Mutating a nanobody against V-type ATP synthase subunit F

The target is subunit F of a bacterial V-type ATP synthase: MKIAIIGEKDAILGFSALGIETYPVTDAKEAGERLKNLTQNRDYATIYLTESLSSQIKELITELSDFSNIVVIPGRGESLGLARERLKKISEKALGTDVLSNEE

The starting binder is a 125-residue nanobody: QVQLVESGGGSVQAGGSLRLSCAASGRISDLKEVAWFRQAPGKERENVAVIRIRKGSTYYAESVKGRFTISRDNAKNTVYLQMNSLKPEDTAVYYCAATRFDYVFPDREEYYDYWGQGTQVTVSS

Structure prediction before any mutation:
């Protein structure tokens, strides 16, 4: 199964080197449309969405979370860098898992 | 709208145990993560444990790992924190918090929309 990330171009293109499909979007409407399309395609173990876009489509995320594993990721700054390192470790270890470093 | 009520706090000697409960009212079916935070006098509030409601996966702060266990009872809309081998440095007000979203870093207090009023835990040496 695959991993996707939806977000602002500058925030997410660095994830493509990790084997994560990147879907740059320009606004919340486009993010919602992409999220709907990806959730209909059951090939994704996890769909990541940047924090700023997620805050604008909370009701849609709630509706689609029954069908897909949707996880909010930081979209900028040091937190984005930490998130990138976390997903690098996840992709090297197990594909598509949404894991705290200490999770059992 | 969800309200959270903590219970089970109190005083105990070092080495003892307590079990905290966080009972949710309202629409608990929308909650994705429930966490315990604590604030000791003169310190910033810190995450203690998180449970992802759907998956059941758990996270623990390093300072409590192996001693505390977070768990849920879906039928009762309740999350528990079992605290064993308590130490004086565990003395704090413990808060239950919840969010309707899954986060990569769920230990950040700014992600939690619903908070209880807190319950005092005091561990004497």
């Amino acid at each position: 199964m695959k991993i996707a990330i939806i977000g602002e171009k500058d925030a997410i293109l660095g994830f493509s080197a990790l084997g994560i499909e990147t879907y740059p979007v320009t606004d919340a409407k486009e993010a919602g449309e992409r999220l709907k399309n990806l959730t209909q395609n059951r090939d994704y173990a996890t769909i990541y969405l940047t924090e700023s876009l997620s805050s604008q489509i909370k009701e849609l995320i709630t509706e689609l979370s029954d069908f897909s594993n949707i996880v909010v990721i930081p979209g900028r700054g040091e937190s984005l860098g930490l998130a990138r390192e976390r997903l690098k470790k996840i992709s090297e270890k197990a594909l598509g898992t949404d894991v705290l470093s200490n999770e059992e | 709208q969800v309200q959270l009520v903590e219970s089970g706090g109190g005083s105990v000697q070092a080495g003892g145990s307590l079990r905290l409960s966080c009972a949710a009212s309202g629409r608990i079916s929308d909650l994705k993560e429930v966490a315990w935070f604590r604030q000791a006098p003169g310190k910033e509030r810190e995450n203690v444990a998180v449970i992802r409601i759907r998956k059941g996966s758990t996270y623990y702060a390093e300072s409590v790992k192996g001693r505390f266990t977070i768990s849920r009872d879906n039928a009762k809309n309740t999350v528990y924190l079992q605290m064993n081998s308590l130490k004086p440095e565990d003395t704090a007000v413990y808060y239950c918090a919840a969010t309707r979203f899954d986060y990569v870093f769920p230990d950040r207090e700014e992600y939690y929309d619903y908070w209880g009023q807190g319950t005092q835990v005091t561990v004497s040496s």

The site combines target strand residues Y48 and I70 to I73, the adjoining P74, and helical residues including E51, K58 to D66, and S79 to L87. The nanobody meets it mainly with CDR3, whose D102 and V104 form backbone hydrogen bonds with target V72. Residues are numbered sequentially along each chain, not by an antibody scheme. All structures and changes in binding described here come from calculation rather than experiment.

1. The first step makes Y59R in CDR2, where the tyrosine has no steady target contact. The mutant comes out ahead in the prediction and becomes the running best. The arginine lies near target R86, a pairing of like charges that hardly explains a gain. Elsewhere, binder D113 forms a salt bridge with target K58, so any benefit may be indirect.

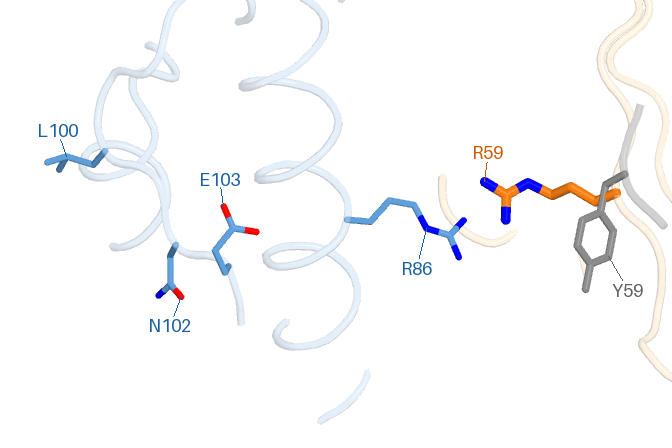
Y59R near target R86, with the old side chain gray, the new one orange and target residues blue. In every panel, a dashed line is a polar contact in that particular model; some don't hold up in repeat predictions, and the text doesn't count them.

2. V104M changes a CDR3 valine that rests against target Y48 and I73 and hydrogen bonds through its backbone to V72 and R86. The mutation is predicted to stabilize the complex and is kept. Methionine preserves those contacts and also reaches target A83, R86 and L87. Its longer nonpolar side chain probably fills space between strand and helix that valine leaves open.

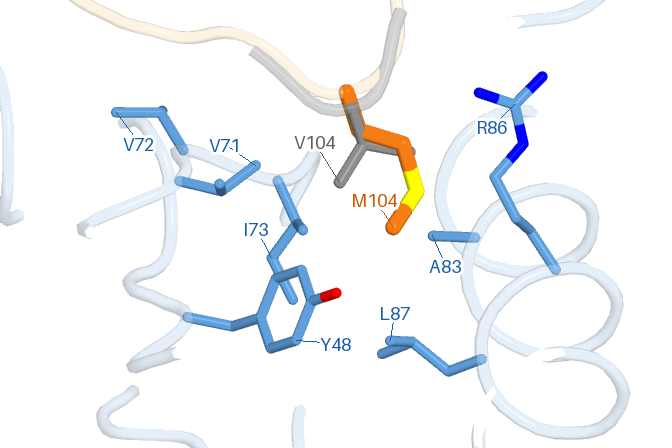
V104M among target Y48, I73, A83, R86 and L87.

3. This step combines R52L, F105Y and P106D. Binder R52 and P106 have no steady partners, while F105 lies against target P74, L82, A83 and R86. The calculation strongly disfavors the set, which is dropped. No reliable bound arrangement emerges, so there are no new contacts to inspect. A hydroxyl may suit that largely nonpolar patch poorly, or losing proline may loosen the loop, but the three effects cannot be separated.

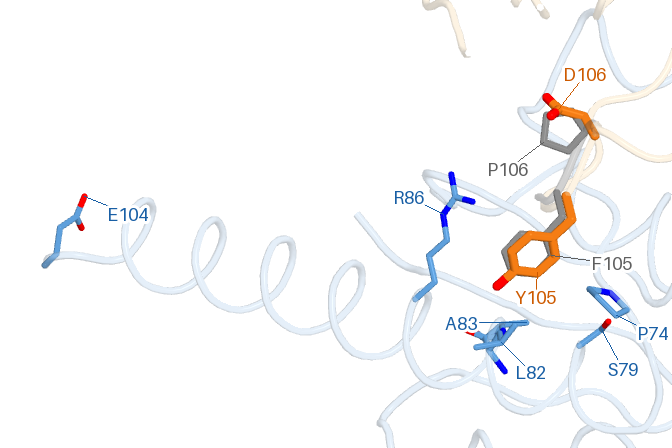
F105Y and P106D with target P74, L82, A83 and R86.

4. In CDR1, K32Y replaces a lysine that only grazes target S65. The variant falls far behind in the prediction and is discarded. Tyrosine does settle against S65, so the contacts do not account for the loss. An added contact need not improve a design.

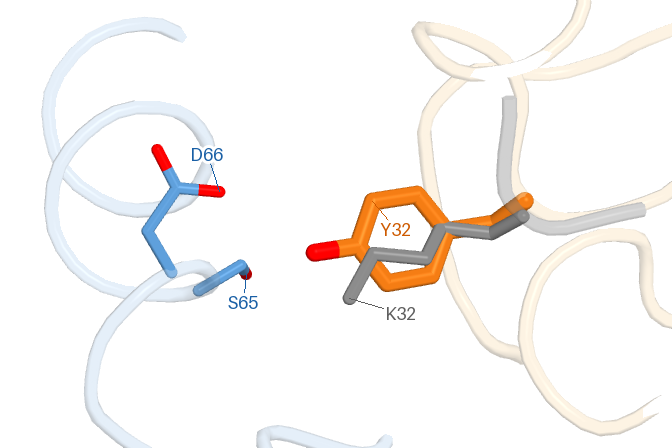
K32Y beside target S65 and D66.

5. R59Y restores the original tyrosine in place of the arginine near target R86. The reversal is predicted to be harmless but no help, and the running best keeps R59. Tyrosine again has no steady partner. With M104 present, the arginine appears dispensable, which tempers the result of step 1.

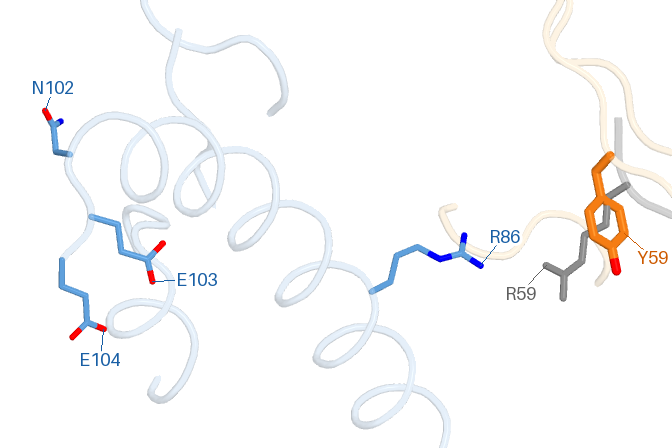
R59Y near target R86.

6. D102I, Y103F and M104I alter three consecutive CDR3 residues. Binder D102 touches target V71, Y103 touches V72, and M104 sits between strand and helix. Together the mutations are predicted to destabilize the complex severely, and none is kept. The backbone bonds survive, but I104 misses target Y48, and the binder loses both the Y111 hydrogen bond to target E51 and the D113 salt bridge to target K58. Those more distant losses suggest a shift in the loop.

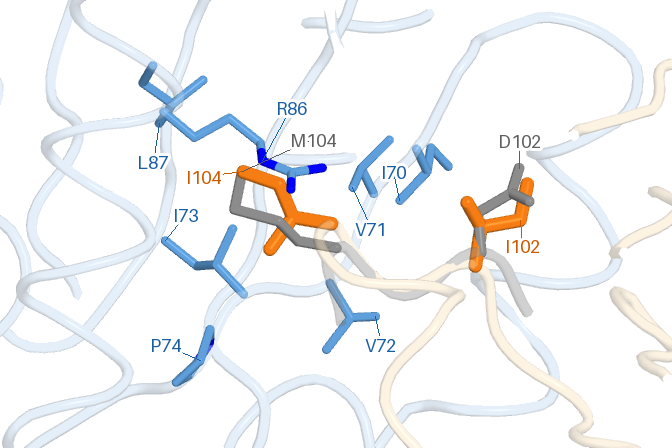
D102I and M104I with target V71, V72, I73, R86 and L87.

7. Next come S57L, D102P and Y111A. Binder S57 has no steady contact, D102 lies along the target strand, and Y111 both leans on and hydrogen bonds to target E51. The trio underperforms by a wide margin in silico and is set aside. L57 finds no partner, P102 keeps a backbone bond with V72 but leaves V71, and A111 no longer reaches E51. Either loss could matter, and a new contact between binder Y103 and target P74 evidently does not compensate.

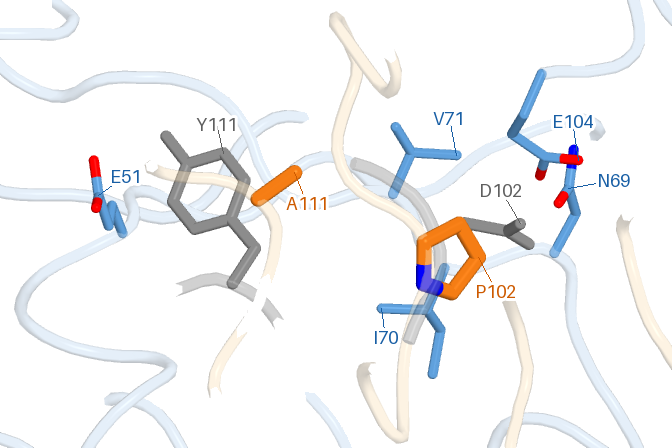
D102P and Y111A with target E51, I70 and V71.

8. D102I and Y103F, at the positions touching target V71 and V72, are now paired with P106A, at a proline without steady contact. The combination is predicted to be very harmful and is not retained. Local contacts look unchanged, although binder R54 loses its salt bridge to target D66. Steps 6 and 8 both remove the carboxylate at 102 and the hydroxyl at 103, which casts suspicion on that pair without isolating either mutation.

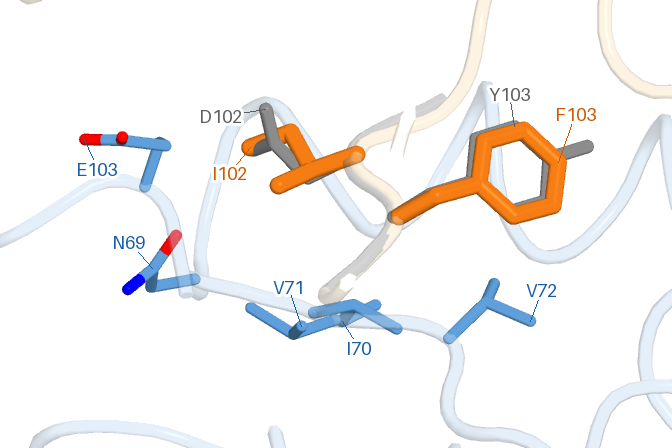
D102I and Y103F along target I70, V71 and V72.

9. This step makes T58V, F101L and M104F. Binder T58 only brushes target S101, F101 rests on target K58 and I61, and M104 spans from target Y48 to L87. The variant outperforms the running best in silico and replaces it. V58 has no steady contact, while L101 keeps both partners and adds target V72. F104 adds target V71 but loses the backbone bond to R86, and binder D30 now touches target T62. Better nonpolar packing is a plausible cause, though this step alone cannot credit any one mutation.

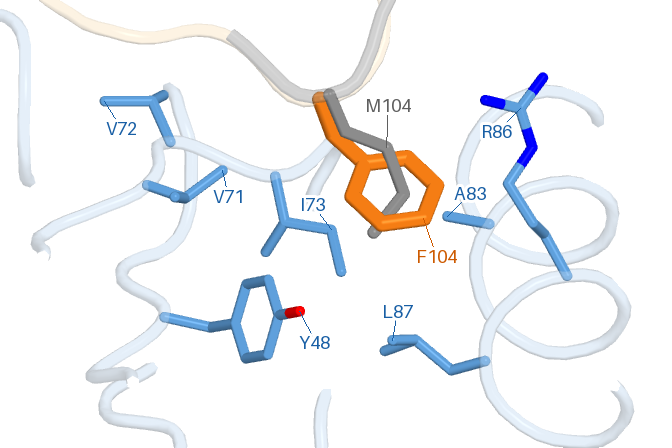
M104F among target Y48, V71, I73, A83, R86 and L87.

10. F104M reverses one of those mutations, removing the ring that touches target Y48, V71, I73, A83, R86 and L87. The calculation has no clear preference, so F104 stays. Methionine gives up V71 and recovers the backbone bond to R86. The pocket seems to accept either side chain, making the ring an unlikely sole source of the previous gain.

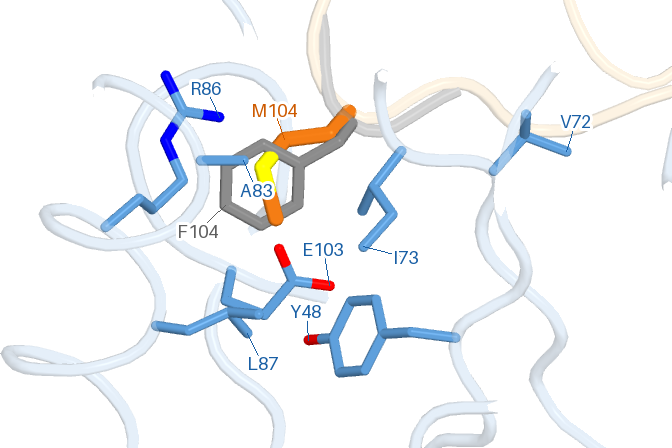
F104M with target Y48, I73, A83, R86 and L87.

11. R54P replaces the CDR2 arginine that forms a salt bridge with target D66. The mutant comes out level in the prediction, and the running best is unchanged. Proline makes no steady contact. Binder R100 takes over from D30 against target T62, and D102 loses its contact with target V71. The salt bridge appears expendable, perhaps because water competes for charges at the edge of an interface.

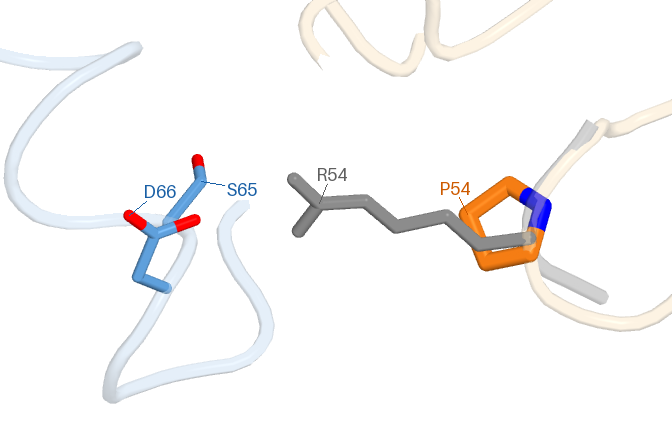
R54P beside target S65 and D66.

12. R52H, L101I and Y103P are made together. Binder R52 has no steady partner, L101 touches target K58, I61 and V72, and Y103 lies on V72. The set is disfavored by the calculation and left behind. H52 still has no partner, I101 retains only V72, and P103 scarcely reaches the strand. The binder's D30 and R54 contacts also disappear. Thinner packing at 101 and 103 is a likely contributor.

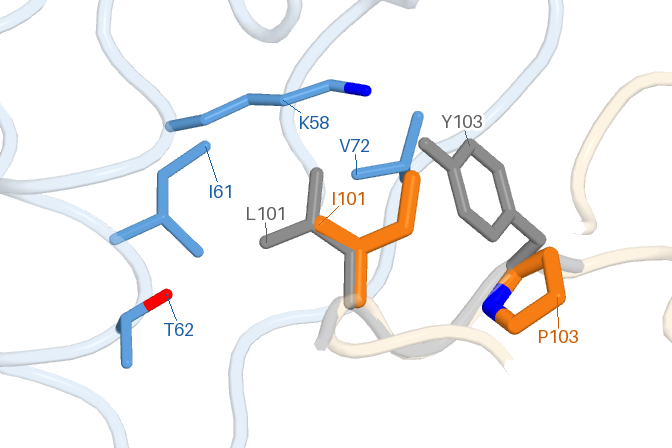
L101I and Y103P with target K58, I61, T62 and V72.

13. F105R, Y111N and D113Q act on three contacting CDR3 residues. F105 covers target P74, L82 and A83, Y111 engages target E51, and D113 pairs with target K58. The mutations are predicted to destabilize the complex greatly and are dropped. The model cannot place this binder with confidence. Putting a charge on a nonpolar patch, shortening the tyrosine and neutralizing a salt bridge could each contribute.

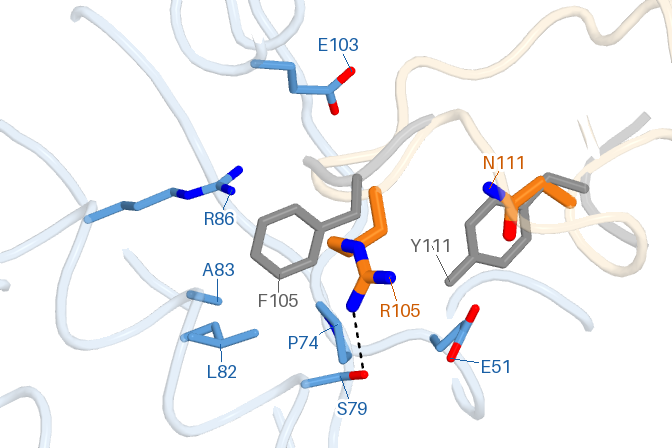
F105R and Y111N with target E51, P74, L82 and A83.

14. This step introduces D30N, R108Y and Y111T. Binder D30 touches target T62, while R108 and Y111 hydrogen bond to target S79 and E51, respectively. The variant comes out far behind in the prediction, leaving the running best in place. Y108 preserves the bond to S79, but N30 and T111 have no steady contacts. As in step 7, a large setback accompanies the loss of E51, although other mutations cloud both comparisons.

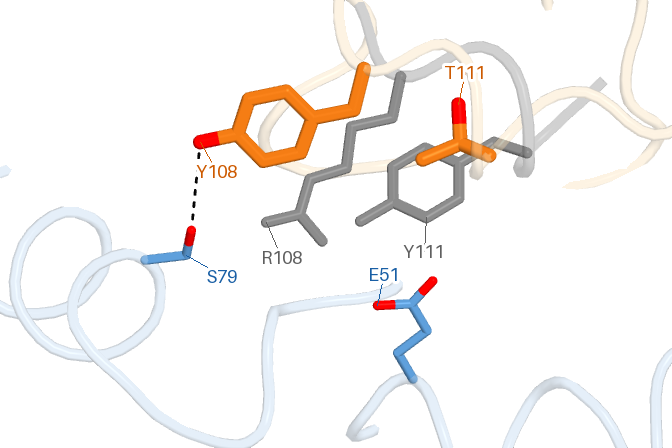
R108Y and Y111T with target E51 and S79.

15. R100K, Y103N and R108I change the binder's salt bridge to target E59, its ring against V72, and its hydrogen bond to S79. The combination underperforms badly in silico and is not carried forward. K100 keeps the positive charge but loses the bridge, only skimming target T62. N103 hardly meets the strand, I108 has no steady partner, and binder D30 leaves T62. The cost may be spread across these weakened contacts.

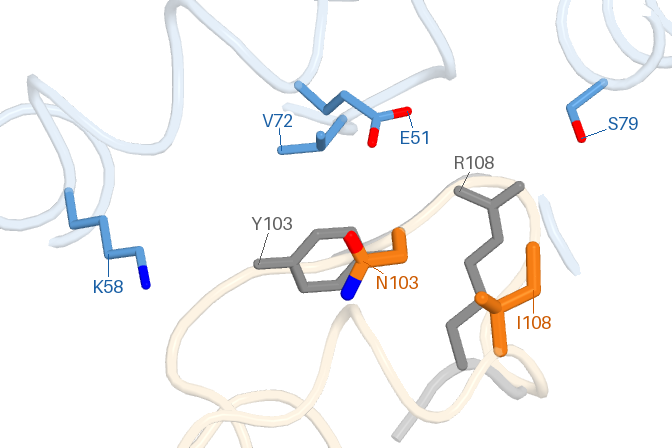
Y103N and R108I with target E51, K58, V72 and S79.

16. F104L puts an aliphatic side chain in place of the ring wedged between the target's strand and helix. The exchange is predicted to be neutral, and F104 remains. Leucine loses target Y48 and V71 but keeps I73, A83, R86, L87 and the backbone bond with V72. Leucine, methionine and phenylalanine all reach the helix, which suggests that this reach matters more than aromatic character.

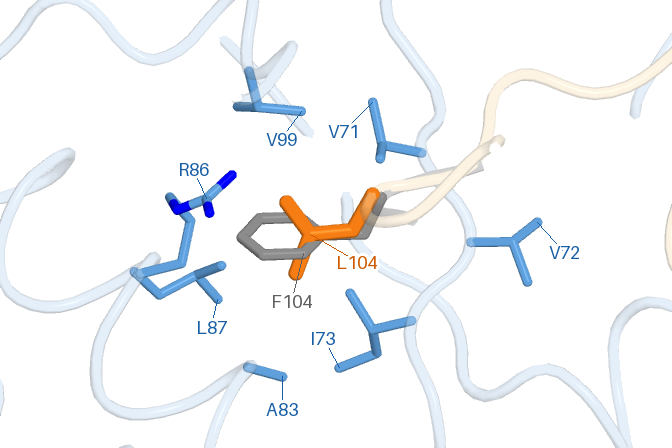
F104L with target V71, I73, A83, R86 and L87.

17. V58T restores threonine at a CDR2 position where valine has no steady contact. The calculation favors neither version, so V58 is kept. Threonine lightly brushes target L100 and S101, and binder D30 loses its contact with target T62. Since reverting either 58 or 104 makes little difference, F101L is the likeliest source of the gain in step 9, though it is never tested alone.

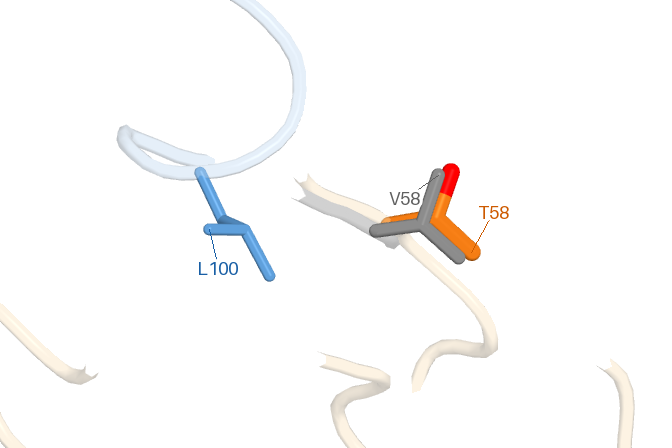
V58T near target L100.

The best design overall is the one from step 9. It carries T58V, Y59R, F101L and V104F, has a confidently modelled interface, and comes out far ahead of the starting nanobody in the prediction: QVQLVESGGGSVQAGGSLRLSCAASGRISDLKEVAWFRQAPGKERENVAVIRIRKGSVRYAESVKGRFTISRDNAKNTVYLQMNSLKPEDTAVYYCAATRLDYFFPDREEYYDYWGQGTQVTVSS

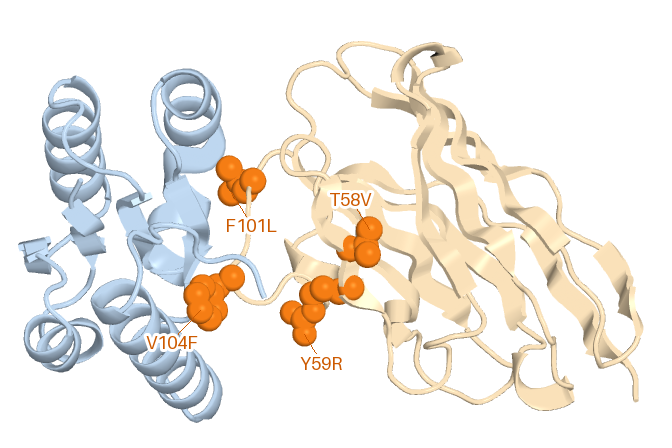
The final complex, with the target pale blue, the binder pale orange, and side chains that differ from the start as orange spheres.

The predictions favor a CDR3 that pairs its backbone with target V72 through positions 102 and 104 and packs nonpolar side chains around that pairing. The clearest preference is at binder position 104, for methionine, phenylalanine or leucine reaching target I73, A83, R86 and L87. Leucine at 101 appears to suit the surface formed by target K58, I61 and V72.

The favored designs also keep D102 and Y103 along the strand, F105 on target P74, L82 and A83, and Y111 against target E51. Around them, binder R100, R108 and D113 supply charged partners for target E59, S79 and K58. Support for these residues comes from combined mutations, so their individual importance is uncertain. Binder positions 54, 58 and 59 tolerate the alternatives tried. The calculations argue against tyrosine at 32, against making 102 and 103 more hydrophobic together, and against combinations that put a more polar group at 105 or a short side chain at 103 or 111.